# Design review: a minibinder for a DeoR/GlpR family regulator

This site on an actinomycete DeoR/GlpR family DNA-binding transcription regulator posed a mixed chemical problem: hydrophobic strands lay beside loops bearing aspartates, a lysine and exposed backbone. A binder had to cover the former without leaving buried polar groups unpaired. All structures and outcomes here were computed, not measured, and real binding may differ.

Target sequence: MQLRERMAKAAADMVQDGSVVILDVAPEAALIARNLRGHKVTILTSNLAVLDQVRDDDAVDLVLIGGAVRHHHDSLVGPLAERMITDVAADLMFLCCTGVRGNAVVDDMAVEAPVRQGFIKASQQIVLLADESKFPGTGSFRLCSLTDLNALVTTSGSRKGIQDSFAKDGKKVVVV

Starting 69-residue binder: MAGMDLSEFRRLVREQFPEVAEEFEQLGEKKQRLALLLAQARAAERKSAEGQREAVAEILDKFLEARRR

Structure prediction before any mutation:
Amino acid sequence: MQLRERMAKAAADMVQDGSVVILDVAPEAALIARNLRGHKVTILTSNLAVLDQVRDDDAVDLVLIGGAVRHHHDSLVGPLAERMITDVAADLMFLCCTGVRGNAVVDDMAVEAPVRQGFIKASQQIVLLADESKFPGTGSFRLCSLTDLNALVTTSGSRKGIQDSFAKDGKKVVVV
Amino acid sequence: MAGMDLSEFRRLVREQFPEVAEEFEQLGEKKQRLALLLAQARAAERKSAEGQREAVAEILDKFLEARRR
């Protein structure tokens, strides 16, 4: 099982039935959605690949955050999507990134950033999925601070200092 | 269920699902609106008043389950 798939399974295992879960626009989100099939959950997303995983699953309720489609990114963006997000609340968000630099979670997708930041604001708990290549990784658009995160799902190659920093703050760390 | 606003939905829950009404009221407005939206979507696929009540029950059970764990 590839590391990305193991991270997605570990993330899905954190979801309790009855939860409202936001899935990010990253490739890992579709894998998380696949692992949530058959579970009594509500998924909120602007990711069309997540829709593809669960559109036929009666156990999962899906709320697709509508907007303008960005072809080749499978995302829905723009002011209508951003406005819809201000009216929703989620128990949990699974966030991905291209890098963790200093105290910041960063990415390189500028157009999706406002929707993703709206999702972060709407969520009670935020779980970052980031393999070792993301420490420090790349990216120039700040999505949030590490202090905004509640948990980390990572791989054994990530530096122990990073894992220890999360654990010292009482935050959950899952290593796959 | 079509066209029901949140205050009407809160009343429906108090009257028809009194055993969970207090828990529902503690969800917060945004989650209550999401529950109403999903209940309306499921109820639209039902042919009877009983089926529509079952749709509401399904959504309430789902949203309140996480709070009980």

The binder's third and fourth helices faced the site. Residues below belong to the binder unless marked as the target's.

1. In the candidate with proline 18 to alanine, valine 20 to asparagine and lysine 30 to alanine, predicted binding was weaker than at the start. Loop positions 18 and 20 made no steady target contact. Lys30 had hydrogen-bonded to the target's Thr86 backbone and rested against its Asp87, Val88 and Ala89. Alanine reached only Ala89, a plausible cause of the decline.

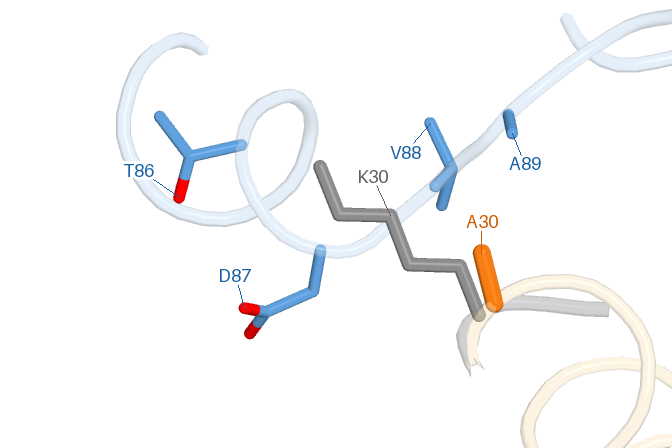
Lysine 30 (gray) to alanine (orange), with target Thr86, Asp87, Val88 and Ala89 in blue. Dashes in these pictures mark polar contacts in a single prediction; some don't hold up in repeat predictions, and the text doesn't count them.

2. Changing leucine 34 to asparagine, arginine 42 to tyrosine and lysine 62 to serine was expected to make binding far weaker. The binder could not be placed reliably. Leu34 had covered target Val20 and Leu44, and both basic residues had paired with target Asp61, so packing and charge pairing may both have suffered.

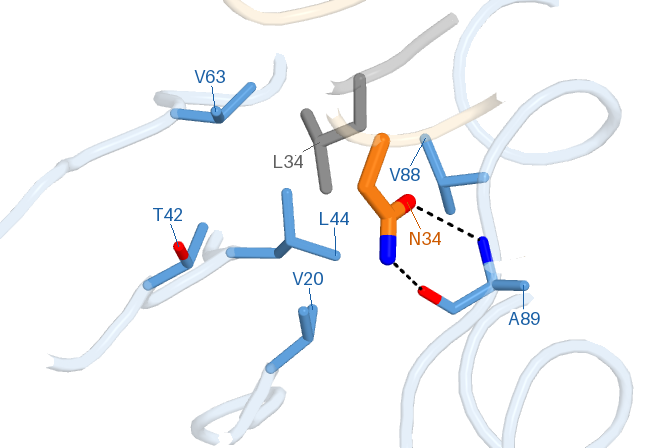
Leucine 34 to asparagine, with target Val20, Leu44 and Val63.

3. As for lysine 30 to tyrosine and lysine 62 to tyrosine, modelled binding got much worse. The complex was uncertain, but rigid rings may have fitted poorly where flexible lysines had reached the backbone of target Thr86 and Val41.

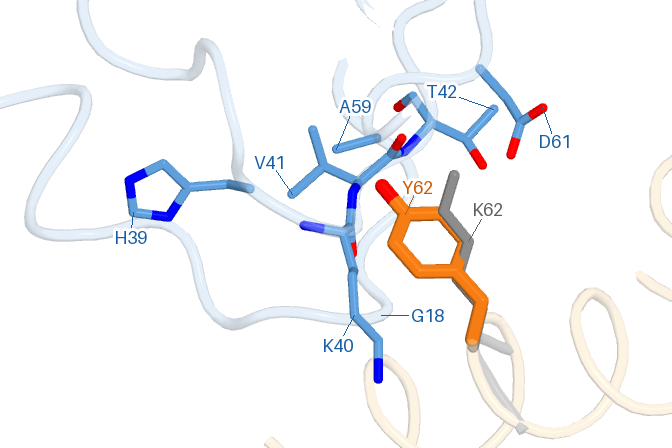
Lysine 62 to tyrosine, overlaid on the earlier pose beside target Lys40, Val41 and Asp61.

4. Lysine 31 to aspartate with alanine 66 to glycine weakened predicted affinity. Position 31 lost its salt bridge to target Asp91, while glycine only grazed target Gly18, where alanine had packed. Although Arg67 picked up target Asp91, the charge reversal seemed the likelier cause.

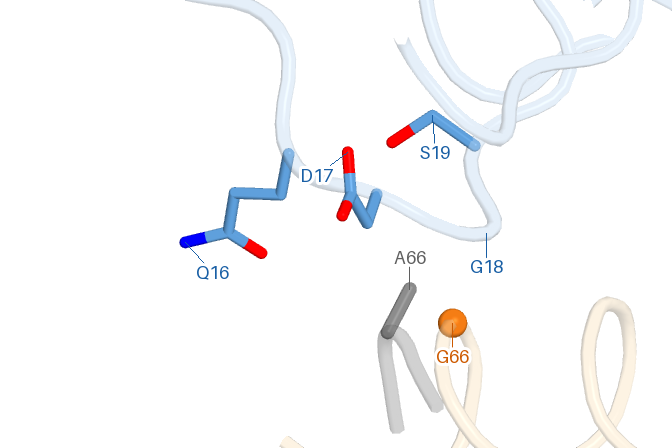
Alanine 66 to glycine, with target Asp17 and Gly18.

5. Following arginine 42 to phenylalanine and phenylalanine 63 to tyrosine, computed binding was greatly reduced. No dependable arrangement emerged. Phe42 could not replace the salt bridge to target Asp61, and Tyr63 may have pushed a hydroxyl against target Val20.

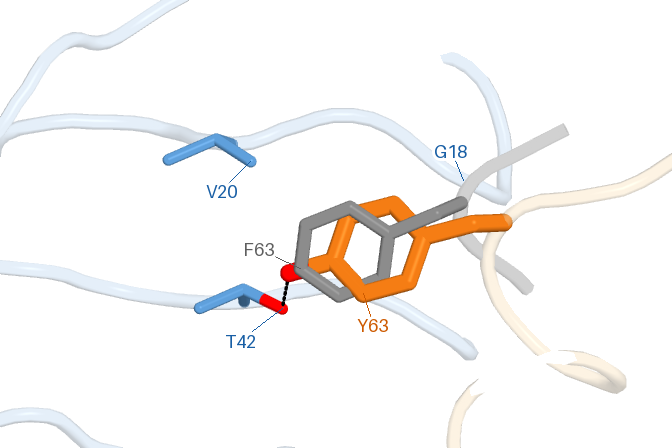
Phenylalanine 63 to tyrosine, with target Gly18, Val20 and Thr42.

6. In the candidate with lysine 30 to isoleucine, leucine 38 to tyrosine and glutamate 65 to lysine, predicted binding was far weaker than in the starting design. Its placement was unresolved. Isoleucine could not donate lysine's hydrogen bond, and tyrosine may have crowded target Thr42 and Asp61, where leucine had fitted.

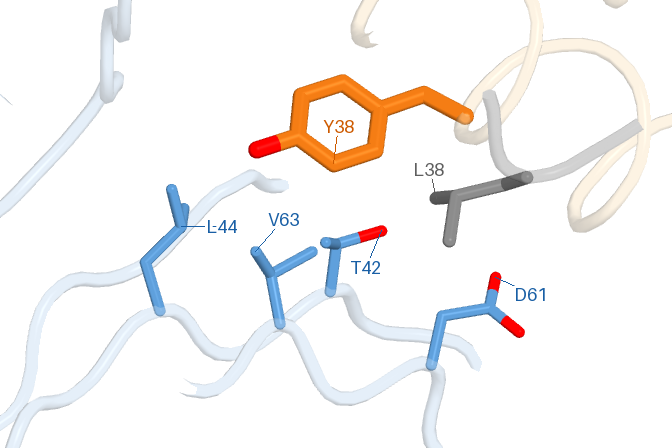
Leucine 38 to tyrosine, with target Thr42, Asp61 and Val63.

7. Changing lysine 62 to arginine and glutamate 65 to leucine was expected to make binding tighter. On helix 4, Arg62 kept lysine's contacts and added a hydrogen bond to the target's Ala59 backbone. Leu65 gave up a salt bridge to target Lys40 but packed against target Asp17, where glutamate had brought like charges together. Either could have helped, and both were carried forward.

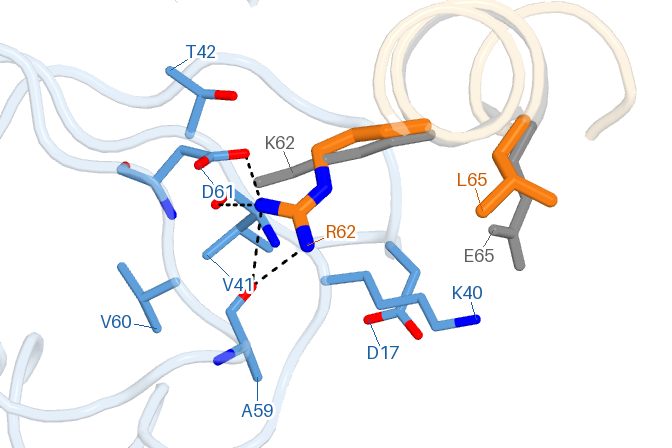
Lysine 62 to arginine and glutamate 65 to leucine, with target Asp17, Ala59 and Asp61.

8. With lysine 30 to tryptophan and lysine 31 to isoleucine, modelled binding got much worse than in the best design so far. No trustworthy complex resulted, perhaps because these hydrophobic residues could not reproduce the lysines' polar links to target Thr86 and Asp91.

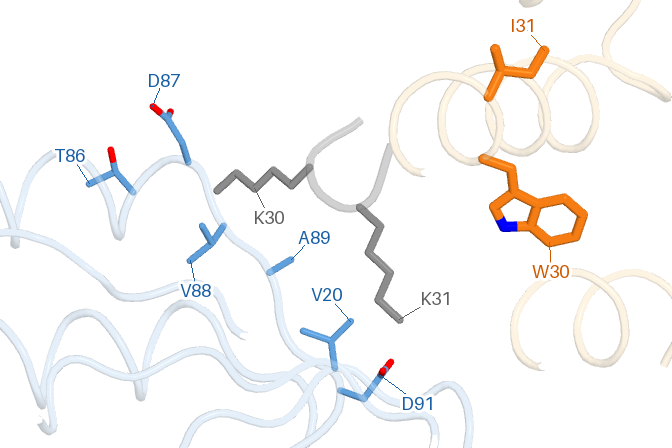
Lysine 30 to tryptophan and lysine 31 to isoleucine, overlaid on the earlier pose beside target Thr86 and Asp91.

9. Leucine 38 to isoleucine, glutamate 58 to arginine and arginine 69 to asparagine improved predicted affinity. Position 38 shifted its packing from target Thr42 to Val63. Position 58, previously unengaged, paired with target Asp61 and hydrogen-bonded to the nearby backbone, while Arg42 gained target Asp58. Asn69 made only glancing contact. Better charge matching probably contributed, and all three substitutions were kept.

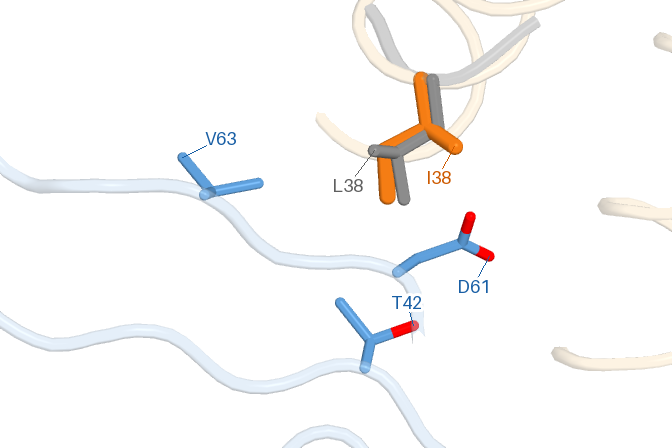
Leucine 38 to isoleucine, with target Thr42, Asp61 and Val63.

10. Following lysine 31 to serine and leucine 34 to tyrosine, computed binding was sharply reduced. The geometry was unreliable, but serine was presumably too short to reach target Asp91, and tyrosine perhaps too large for leucine's place over target Val20 and Leu44.

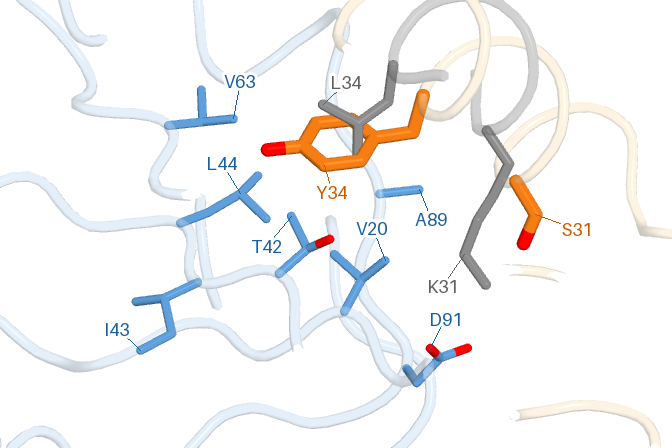
Leucine 34 to tyrosine and lysine 31 to serine, with target Val20, Leu44 and Asp91.

11. In the candidate with serine 48 to threonine and alanine 66 to glycine, predicted binding was stronger than in the best design so far. Loop position 48 stayed out of steady contact. Gly66 lost alanine's packing on target Gly18, but may have let its neighbours settle closer: Leu65 reached that glycine, and Asn69 engaged target Gln16 and Asp17. Both substitutions were kept, and the result cast further suspicion on Asp31 in candidate 4.

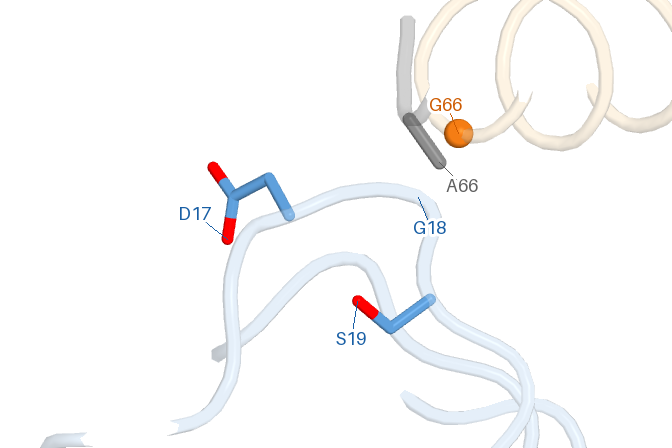
Alanine 66 to glycine, with target Asp17, Gly18 and Ser19.

12. Changing leucine 37 to isoleucine, isoleucine 59 to leucine and leucine 65 to isoleucine was expected to make binding far weaker. Position 37 lost target Val63, position 65 lost target Gly18, and position 59 remained marginal. Arg62 also slipped from target Val41 toward Asp58. Branching alone apparently disturbed the fit.

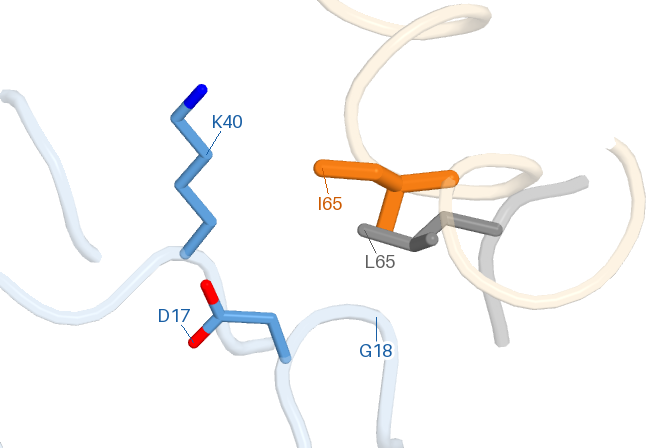
Leucine 65 to isoleucine, with target Asp17, Gly18 and Lys40.

13. As for lysine 31 to arginine, leucine 37 to alanine and leucine 65 to isoleucine, modelled binding got worse. Positions 31 and 65 kept their partners, but Ala37 fell short of target Val63, and Asn69 released target Gln16 and Asp17. Either loss could have been responsible.

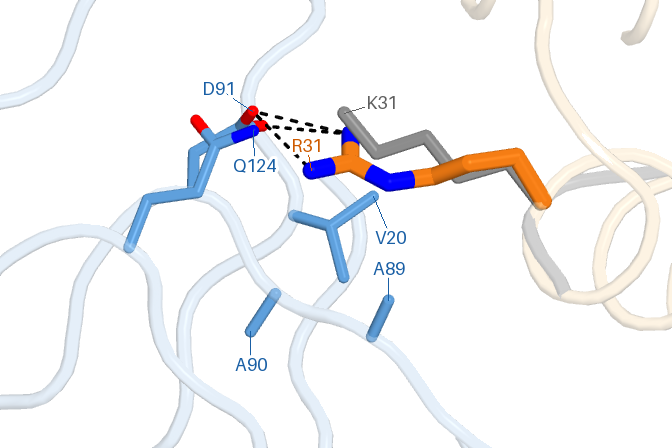
Lysine 31 to arginine, with target Val20, Ala89 and Asp91.

14. Lysine 30 to serine, arginine 42 to tryptophan and arginine 62 to proline greatly weakened predicted affinity. The binder found no convincing position. All three original side chains had hydrogen-bonded to target backbone, and proline may also have distorted helix 4.

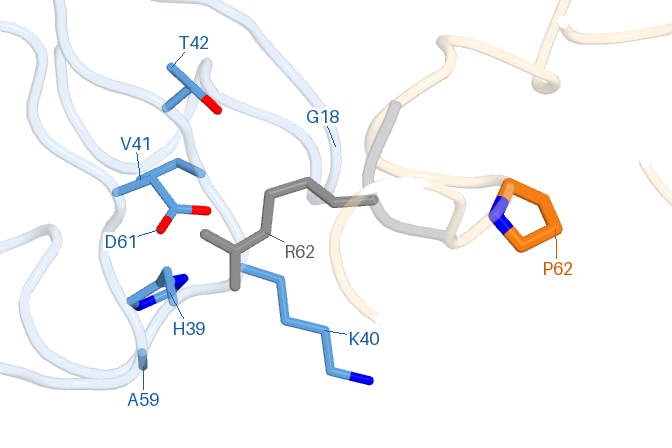
Arginine 62 to proline, overlaid on the earlier pose beside target Val41, Ala59 and Asp61.

15. Following isoleucine 38 to lysine and leucine 65 to serine, computed binding was much reduced. New contacts could not be assigned. Lysine may have buried a charge beside target Val63, while serine offered little surface to target Asp17 and Gly18.

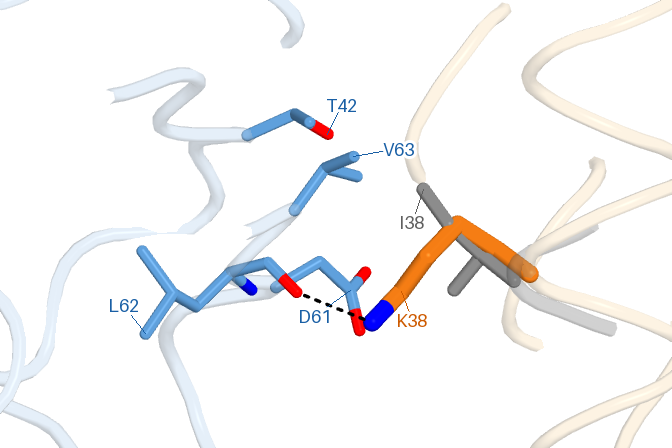
Isoleucine 38 to lysine, with target Thr42, Asp61 and Val63.

16. In the candidate with isoleucine 38 to tyrosine and arginine 42 to aspartate, predicted binding was far weaker than in the best design so far. The docking was doubtful. Asp42 probably repelled arginine's former partners, target Asp58 and Asp61, and tyrosine may again have been too bulky.

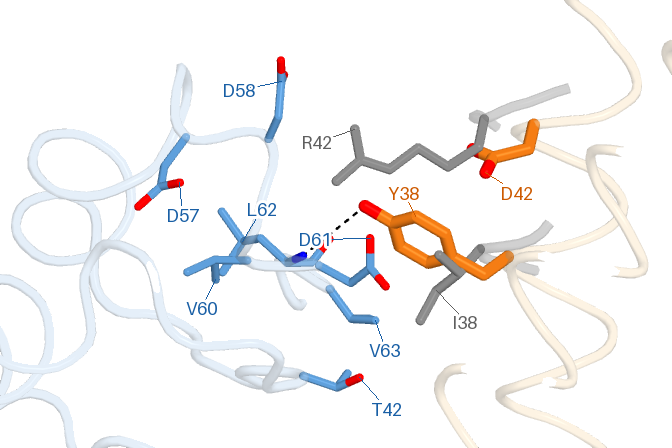
Isoleucine 38 to tyrosine and arginine 42 to aspartate, with target Asp58, Asp61 and Val63.

17. Changing leucine 60 to valine, arginine 62 to glutamine and arginine 67 to alanine was expected to make binding tighter. Positions 60 and 67 had no steady target contact before or after. Gln62 still leaned on target Lys40 but lost arginine's salt bridge and hydrogen bonds, while Ile38 gained target Thr42. These contacts did not readily explain the improvement. All three substitutions were kept.

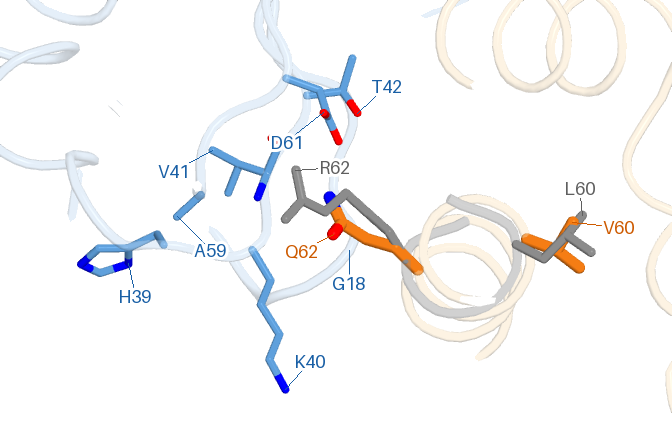
Arginine 62 to glutamine and leucine 60 to valine, with target Lys40, Val41 and Asp61.

Candidate 17 was the best overall, with a confidently modelled interface and far better predicted binding than the start.

Final sequence: MAGMDLSEFRRLVREQFPEVAEEFEQLGEKKQRLALLIAQARAAERKTAEGQREAVARIVDQFLLGARN

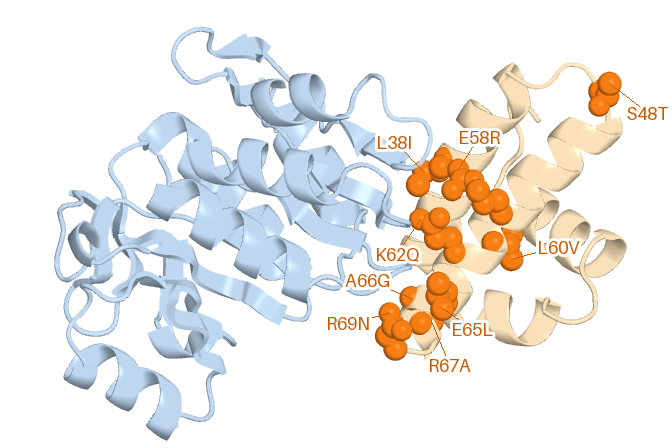
The final complex, with the target pale blue, the binder pale orange and substituted side chains as orange spheres.

On helix 3, the predictions favored aliphatic Leu34, Leu37 and Ile38 over the target's Val20, Leu44 and Val63, with Phe63 joining from helix 4. Basic residues flanked this patch: Lys30 at the target's Thr86 backbone, Lys31 at its Asp91, and Arg42 and Arg58 around its Asp61. Along the target's Gln16 to Gly18, they favored Leu65, a small Gly66 and a hydrogen-bonding Asn69. Position 62 suited a flexible polar side chain but did not require a charge.

Because substitutions always came in groups, these individual preferences remained inferences. The predictions argued against aromatics at 30, 34, 38, 42 or 62, acids at 31 or 42, polar residues at 34 or 38, proline within helix 4, and shortening or rebranching the leucines at 37 and 65.